# Mutating a nanobody against a penicillinase repressor

The target was a penicillinase repressor from Eubacteriales, and the binder was a nanobody (VHH). All structures and effects on binding were computed, not measured.

Target sequence: MLNTRELDILNILWNSGVPMTSSDIVNAGRGLSQSTVQAVLRKLLNANLVKVSGITHSGNVLSRQYEPEASSKNIILHQFLEDYRNFSNIISKEELLTSIVKLSEDSEKRKNEIKELKKVLANLEKGE

Starting design: EVQLVESGGGLVQAGGSLRLSCVASGITRDLYFMAWYRQPPGNERDWVATISGDLTFYADSVKGRFTVSRDNAKNTLYLQMNSLEPEDTATYYCWDYYTDIWGQGTLVTVSS

In silico complex, binder last:
Amino acid sequence: MLNTRELDILNILWNSGVPMTSSDIVNAGRGLSQSTVQAVLRKLLNANLVKVSGITHSGNVLSRQYEPEASSKNIILHQFLEDYRNFSNIISKEELLTSIVKLSEDSEKRKNEIKELKKVLANLEKGE
Amino acid sequence: EVQLVESGGGLVQAGGSLRLSCVASGITRDLYFMAWYRQPPGNERDWVATISGDLTFYADSVKGRFTVSRDNAKNTLYLQMNSLEPEDTATYYCWDYYTDIWGQGTLVTVSS
Repeated sequence: MLNTRELDILNILWNSGVPMTSSDIVNAGRGLSQSTVQAVLRKLLNANLVKVSGITHSGNVLSRQYEPEASSKNIILHQFLEDYRNFSNIISKEELLTSIVKLSEDSEKRKNEIKELKKVLANLEKGE
Repeated sequence: EVQLVESGGGLVQAGGSLRLSCVASGITRDLYFMAWYRQPPGNERDWVATISGDLTFYADSVKGRFTVSRDNAKNTLYLQMNSLEPEDTATYYCWDYYTDIWGQGTLVTVSS
């Protein structure tokens, strides 16, 4: 299971949309030290949840640039689903879906999300 | 002491199959988050497969041919390798995410 620091770093990488050095991640994060970021990136690299996508100059020193691997999304989602399974007797799938859709405050975005979810549910009914 | 020990390597003809094992000793928790790597002769270590909980991920070069699995009752990680090609020749290593340790490796040689 990924811990809070590992999830925070993956979130920074996914939200950036561009390759980031460890220093870039430190600057984007709150309360993350350089040593923590570098240690986490080493483990995430070994797990193939991030990749080195480039090298850049930082003064006289070469720095690795990191990007997240698509597998990291799947692991994040699975970790949320494991937590949900533990509480599924308390929180129904209907209640969870309703709460997720209500996270969108923009009514037009919410309507589009509902439309796409209806397509997903229809496809699941056919493909199961 | 915590150790990962790979076995099951050997010489096999192209098109053949092998099953690699990685036995974890000194680890008392379930084997949840682990990976297989391989190092072809004279090359860097390449990622092969990852298992995390029920999720599995594979390098493009092995998809559909290799399967990672585990048996927590035996503290063992497996790599089933089918339709082997000469390009699969390498030393295969297992790695544990939590301890950040590597096994010693097991050599797989695929002859044409």

Numbering runs sequentially along each chain, not by an antibody scheme.

In the starting model, the binder's CDR3 lay across target helices. Its Y97 met target L2, E6, K43 and A47, W95 rested on target N46 and A47, and D100 formed a salt bridge with target R42. Framework Y37, W47 and W102 lined target N46 and N48. CDR2 residues S52, L55 and F57 gathered around target I75. In CDR1, Y32 reached target M1 and E82, and F33 touched target A47, L49 and I75.

## 1. Y97->P

For binding the target, Y97->P was predicted to make the binder far inferior to the starting design. Tyrosine had touched target L2, E6, K43 and A47 and hydrogen-bonded to E6, whereas the mutant could not be placed reliably. Losing the aromatic ring, constraining CDR3, or both may have been responsible.

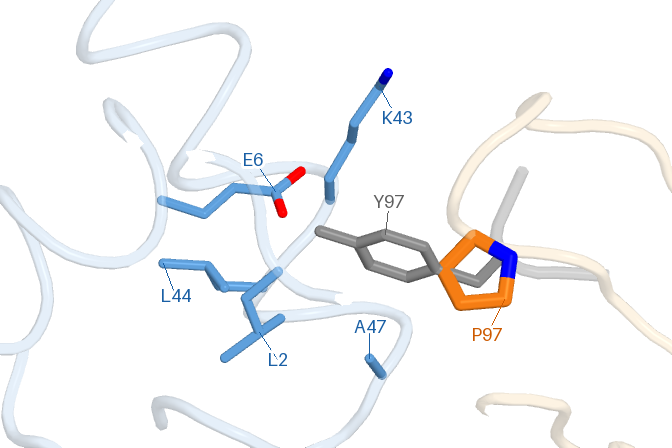
Y97->P beside target L2, E6, K43, L44 and A47, with the old side chain gray, the new one orange and target residues blue. These views use one predicted model apiece and draw its polar contacts as dashes; the description keeps to bonds found in a majority of the models.

## 2. T50->R

With T50->R, the modelled association deteriorated. In CDR2, threonine had only grazed target A47, while arginine hydrogen-bonded to that residue's backbone and to target S71. Binder D54 gained target H78, but binder F33 lost target I75. Accommodating the long side chain perhaps cost more than the new bonds returned.

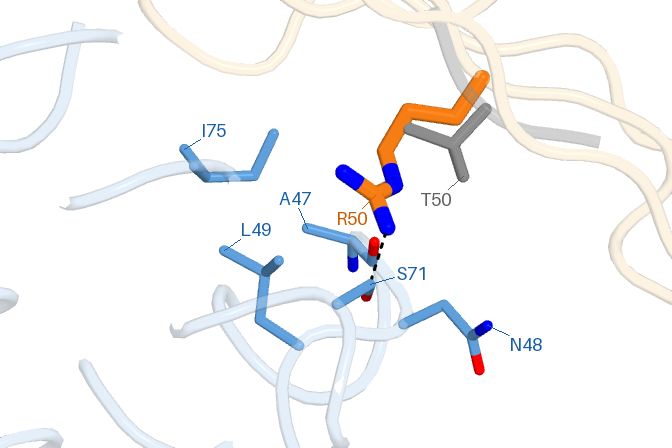
T50->R beside target A47, N48, L49, S71 and I75.

## 3. S52->P

The model suggested that S52->P enhanced recognition of the target, and this mutant became the working design. Both residues lay against target I75, and binder F33 lost target L49 and I75, so the contacts did not explain the gain. Proline may have steadied CDR2.

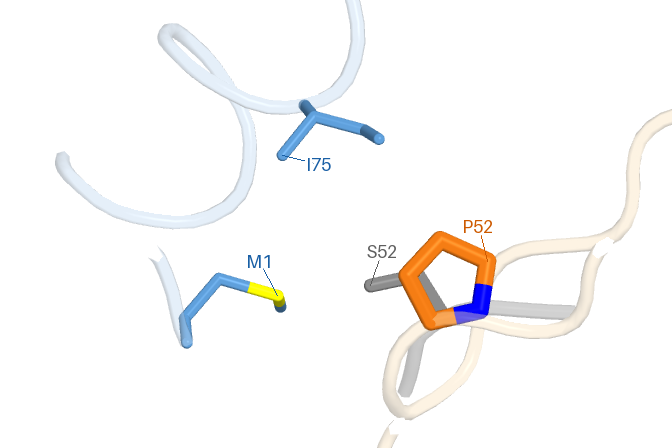
S52->P beside target M1 and I75.

## 4. Y97->W

Y97->W was classed as raising predicted affinity and was carried forward. Tryptophan gave up the hydrogen bond to target E6, but kept tyrosine's other contacts and added target L44. Binder Y37, T50 and W95 gained contacts with the target's L45 backbone, A47 and K43, respectively. The broader ring probably filled the site more completely.

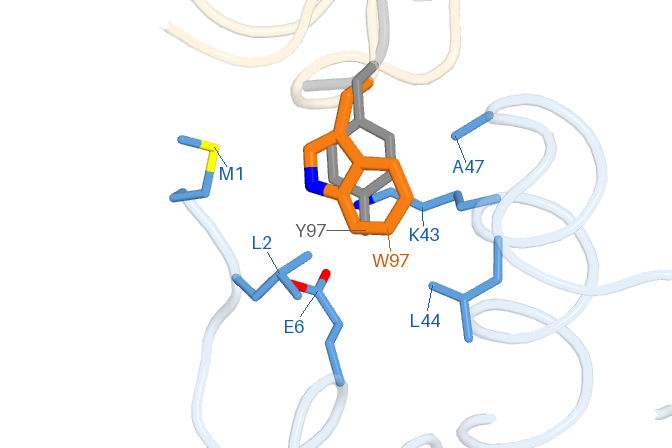
Y97->W among target M1, L2, E6, K43, L44 and A47.

## 5. W95->D

Next came W95->D. Relative to the working design, computed affinity fell sharply. Tryptophan had covered target K43, N46 and A47, and no dependable complex emerged with aspartate. A small acid apparently could not replace that broad surface, even near a lysine.

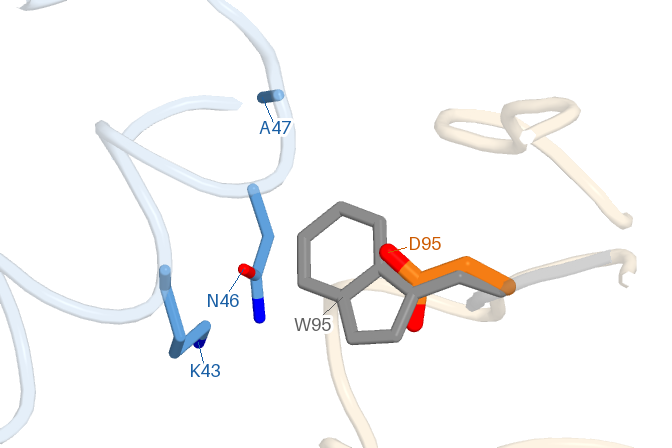
W95->D laid onto the earlier design's pose, beside target K43, N46 and A47.

## 6. R29->Y and F33->M

Together, R29->Y and F33->M made the binder superior to the working design in predicted binding, and both were kept. Binder position 29 had no lasting target contact before or after. Position 33 exchanged target M1 and A47 for L49, a leucine that flexible, nonpolar methionine might fit well. This mutant alone could not apportion credit between the CDR1 mutations.

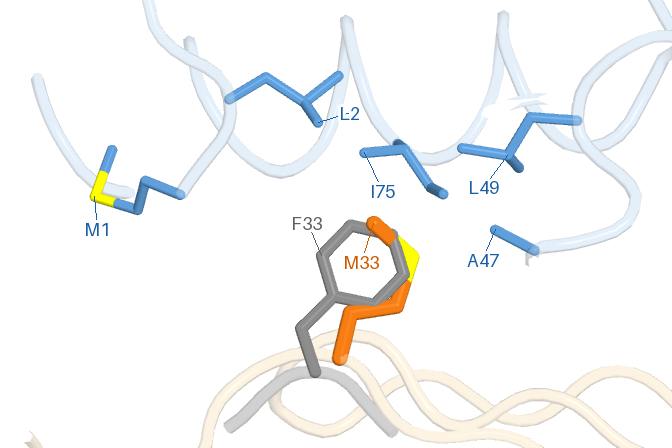
F33->M near target M1, L2, A47, L49 and I75.

## 7. M33->F

With M33->F, the predicted association weakened, so methionine stayed. Phenylalanine touched target A47 instead of L49, and binder T50 lost its nonpolar contact with A47. Because binder Y29 remained, this comparison supported a contribution from methionine itself.

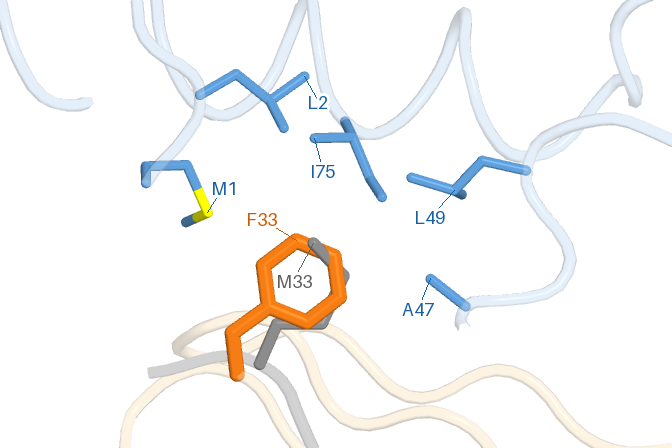
M33->F near target M1, L2, A47, L49 and I75.

## 8. W97->L

The model indicated that W97->L severely hindered recognition. Leucine retained the contact and backbone hydrogen bond with target K43 but lost target L2, E6, L44 and A47. Binder M33 newly touched target I75. Hydrophobicity without the reach of a large ring seemed insufficient here.

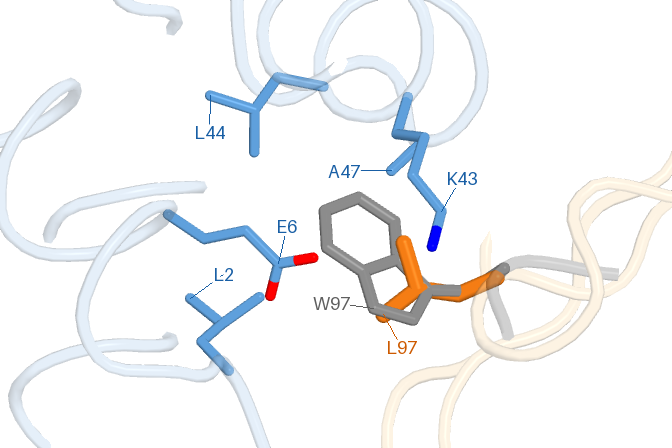
W97->L beside target L2, E6, K43, L44 and A47.

## 9. T50->M

T50->M was computed to be strongly affinity-reducing. In the working design, threonine both touched target A47 and hydrogen-bonded to its backbone, while the mutant had no trustworthy placement. Taken with the arginine result, this suggested little room for long side chains, whether charged or nonpolar.

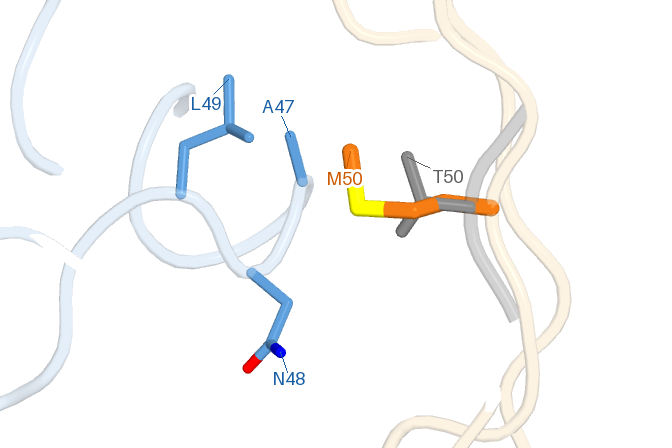
T50->M laid onto the earlier design's pose, beside target A47, N48 and L49.

## 10. W97->Y

For W97->Y, expected affinity was lower than in the working design. Tyrosine recovered the hydrogen bond to target E6 but lost target L44, and binder Y37, T50 and D100 each lost an interaction. Filling this site again appeared to matter more than bonding to the glutamate.

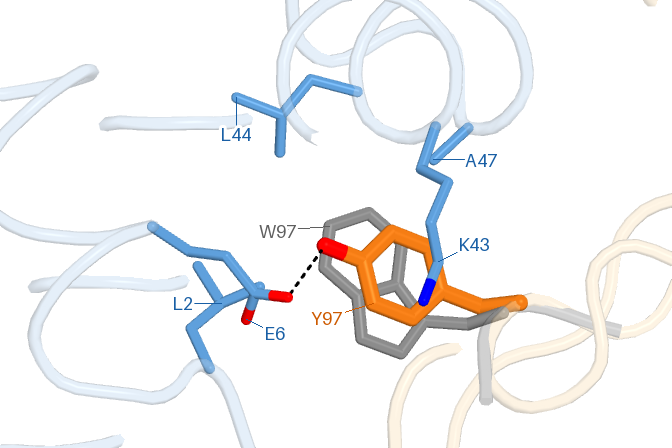
W97->Y beside target L2, E6, K43, L44 and A47.

## 11. Y32->F and P52->F

In predicted binding, Y32->F with P52->F left the binder about level with the working design, and neither was adopted. Binder F32 still rested on target M1. Binder F52 kept target I75 and added H78, while binder T50 lost its nonpolar contact with target A47. The mutations could each have been neutral, or their effects could have cancelled.

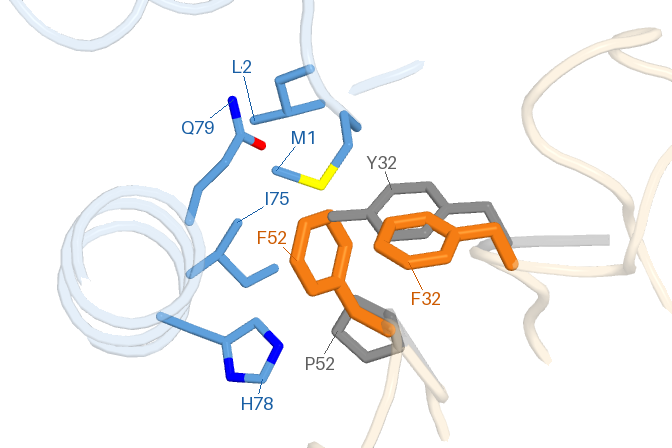
Y32->F and P52->F with target M1, L2, I75, H78 and Q79.

## 12. P52->I

With P52->I, the modelled association worsened. Isoleucine touched target L49 as well as I75, and binder M33 gained target L2. However, binder T50 no longer nestled against target A47, and binder D100 lost its hydrogen bond to target N46. The local gain may have disturbed the wider fit.

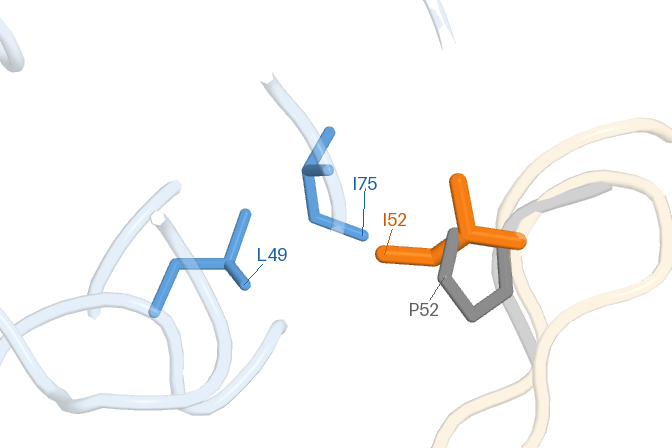
P52->I beside target L49 and I75.

## 13. P52->L

The calculations suggested that P52->L hindered recognition. Leucine kept target I75 and reached H78, but binder L55 and F57 both lost I75, and binder T50 loosened against target A47. Proline plausibly held the neighboring CDR2 residues in a better arrangement.

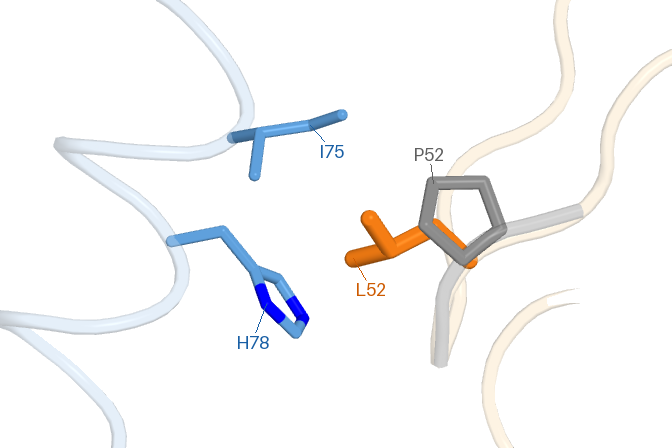
P52->L beside target I75 and H78.

## 14. Y32->D and F57->T

The pair Y32->D and F57->T was classed as greatly reducing predicted affinity. Aspartate scarcely reached target M1, and threonine only skimmed target S71 and N74, where phenylalanine had covered both along with I75. Binder M33, L55 and D100 also lost contacts, although binder Y98 gained target M1. Removing either ring could have driven the decline.

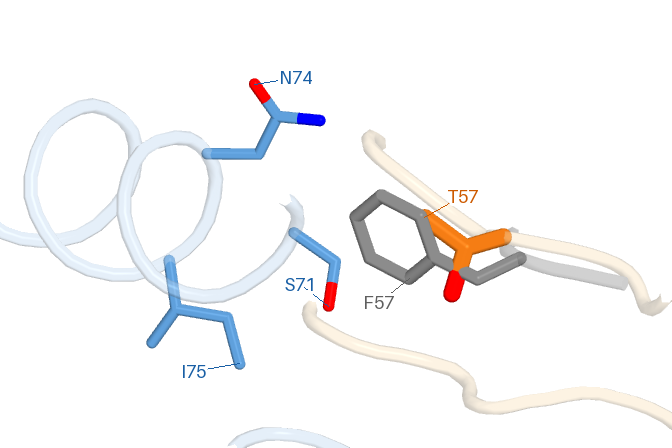
F57->T beside target S71, N74 and I75.

## 15. Y32->E

Y32->E followed. Computed affinity dropped relative to the working design. Glutamate kept little of tyrosine's contact with target M1, binder M33 shifted from target L49 to M1, and binder T50 and D100 each lost an interaction. An acid probably suited the target's methionine less well than a ring did.

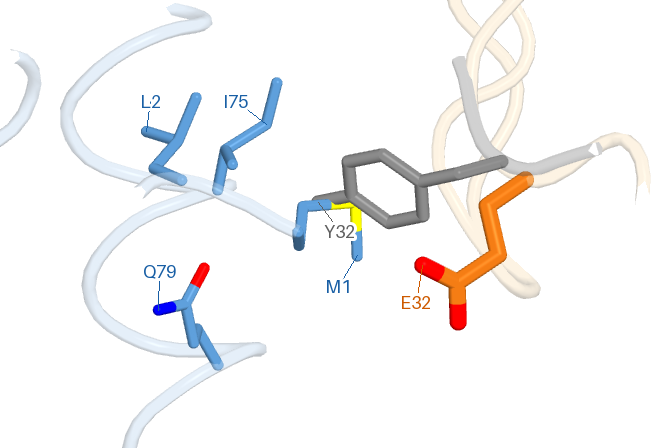
Y32->E near target M1, L2, I75 and Q79.

## 16. Y32->R

Y32->R was expected to make the binder inferior to the working design at binding the target. Arginine left target M1 for a salt bridge with target E82, and binder M33 again moved from target L49 to M1. Since both charges fared poorly, aromatic contact with M1 seemed the more useful role for this position.

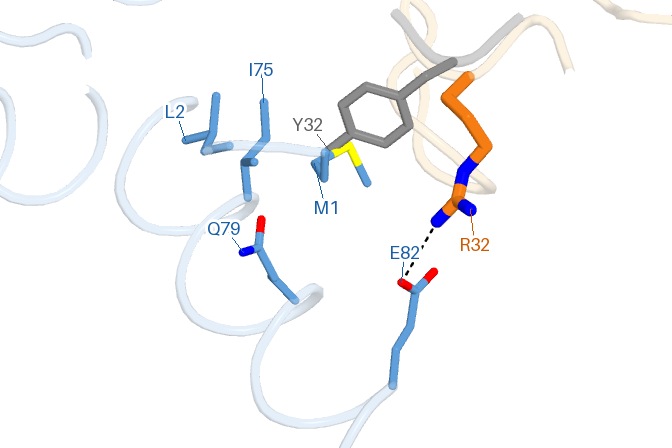
Y32->R near target M1, L2, I75, Q79 and E82.

## 17. D100->S

With D100->S, the predicted association deteriorated. Aspartate had formed a salt bridge with target R42, touched K43 and hydrogen-bonded to N46, whereas serine merely brushed K43. Binder W97 also lost its backbone hydrogen bond to target K43, and binder W102 left target N46. The carboxylate likely anchored this end of CDR3.

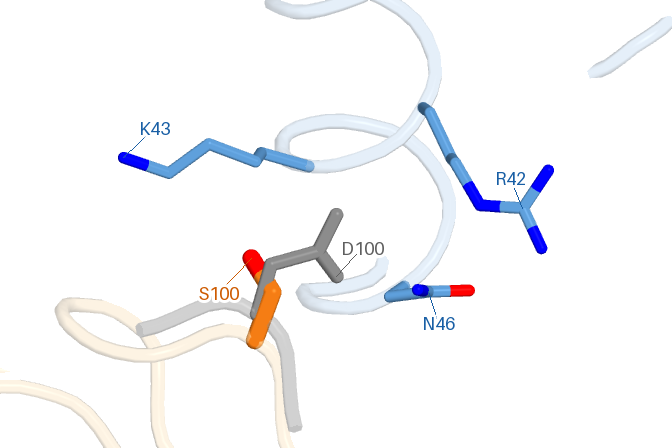
D100->S beside target R42, K43 and N46.

## The final design

The best design carried R29->Y, F33->M, S52->P and Y97->W. Its predicted binding was far better than that of the starting design, and its interface was modelled with moderate confidence.

Final sequence: EVQLVESGGGLVQAGGSLRLSCVASGITYDLYMMAWYRQPPGNERDWVATIPGDLTFYADSVKGRFTVSRDNAKNTLYLQMNSLEPEDTATYYCWDWYTDIWGQGTLVTVSS

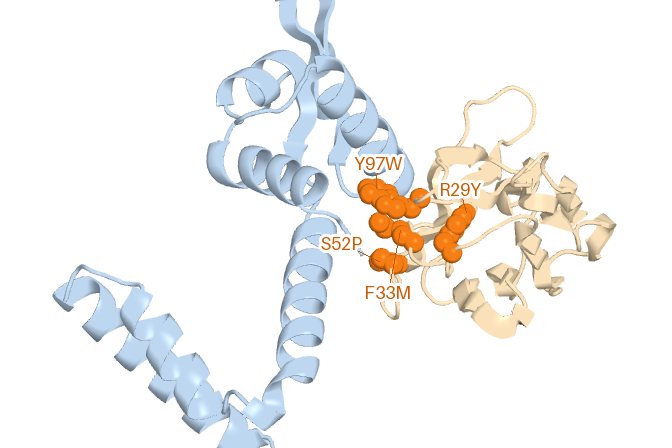
The whole final complex, with the target pale blue, the binder pale orange and side chains that differ from the start as orange spheres.

## What this target wants from a binder

The predictions favored broad aromatic side chains in CDR3: W97 spanning target L2, E6, K43, L44 and A47, and W95 covering target K43, N46 and A47. Beside them, they favored acidic D100 facing target R42.

In CDR2, they preferred small, polar T50 against target A47 and proline at 52 against target I75. Binder L55 and F57 also covered I75, though F57 was changed only in a pair. In CDR1, they favored a ring at 32 against target M1 and methionine at 33 against target L49. Binder Y29 had no established role, and the contacts from L55 and framework Y37, W47 and W102 went untested.

The predictions argued against shrinking the binder's tryptophans at 95 and 97, lengthening residue 50, placing leucine or isoleucine at 52, charging residue 32, or removing the acid at 100. New hydrogen bonds and salt bridges did not by themselves improve predicted binding when nonpolar contacts were lost alongside them.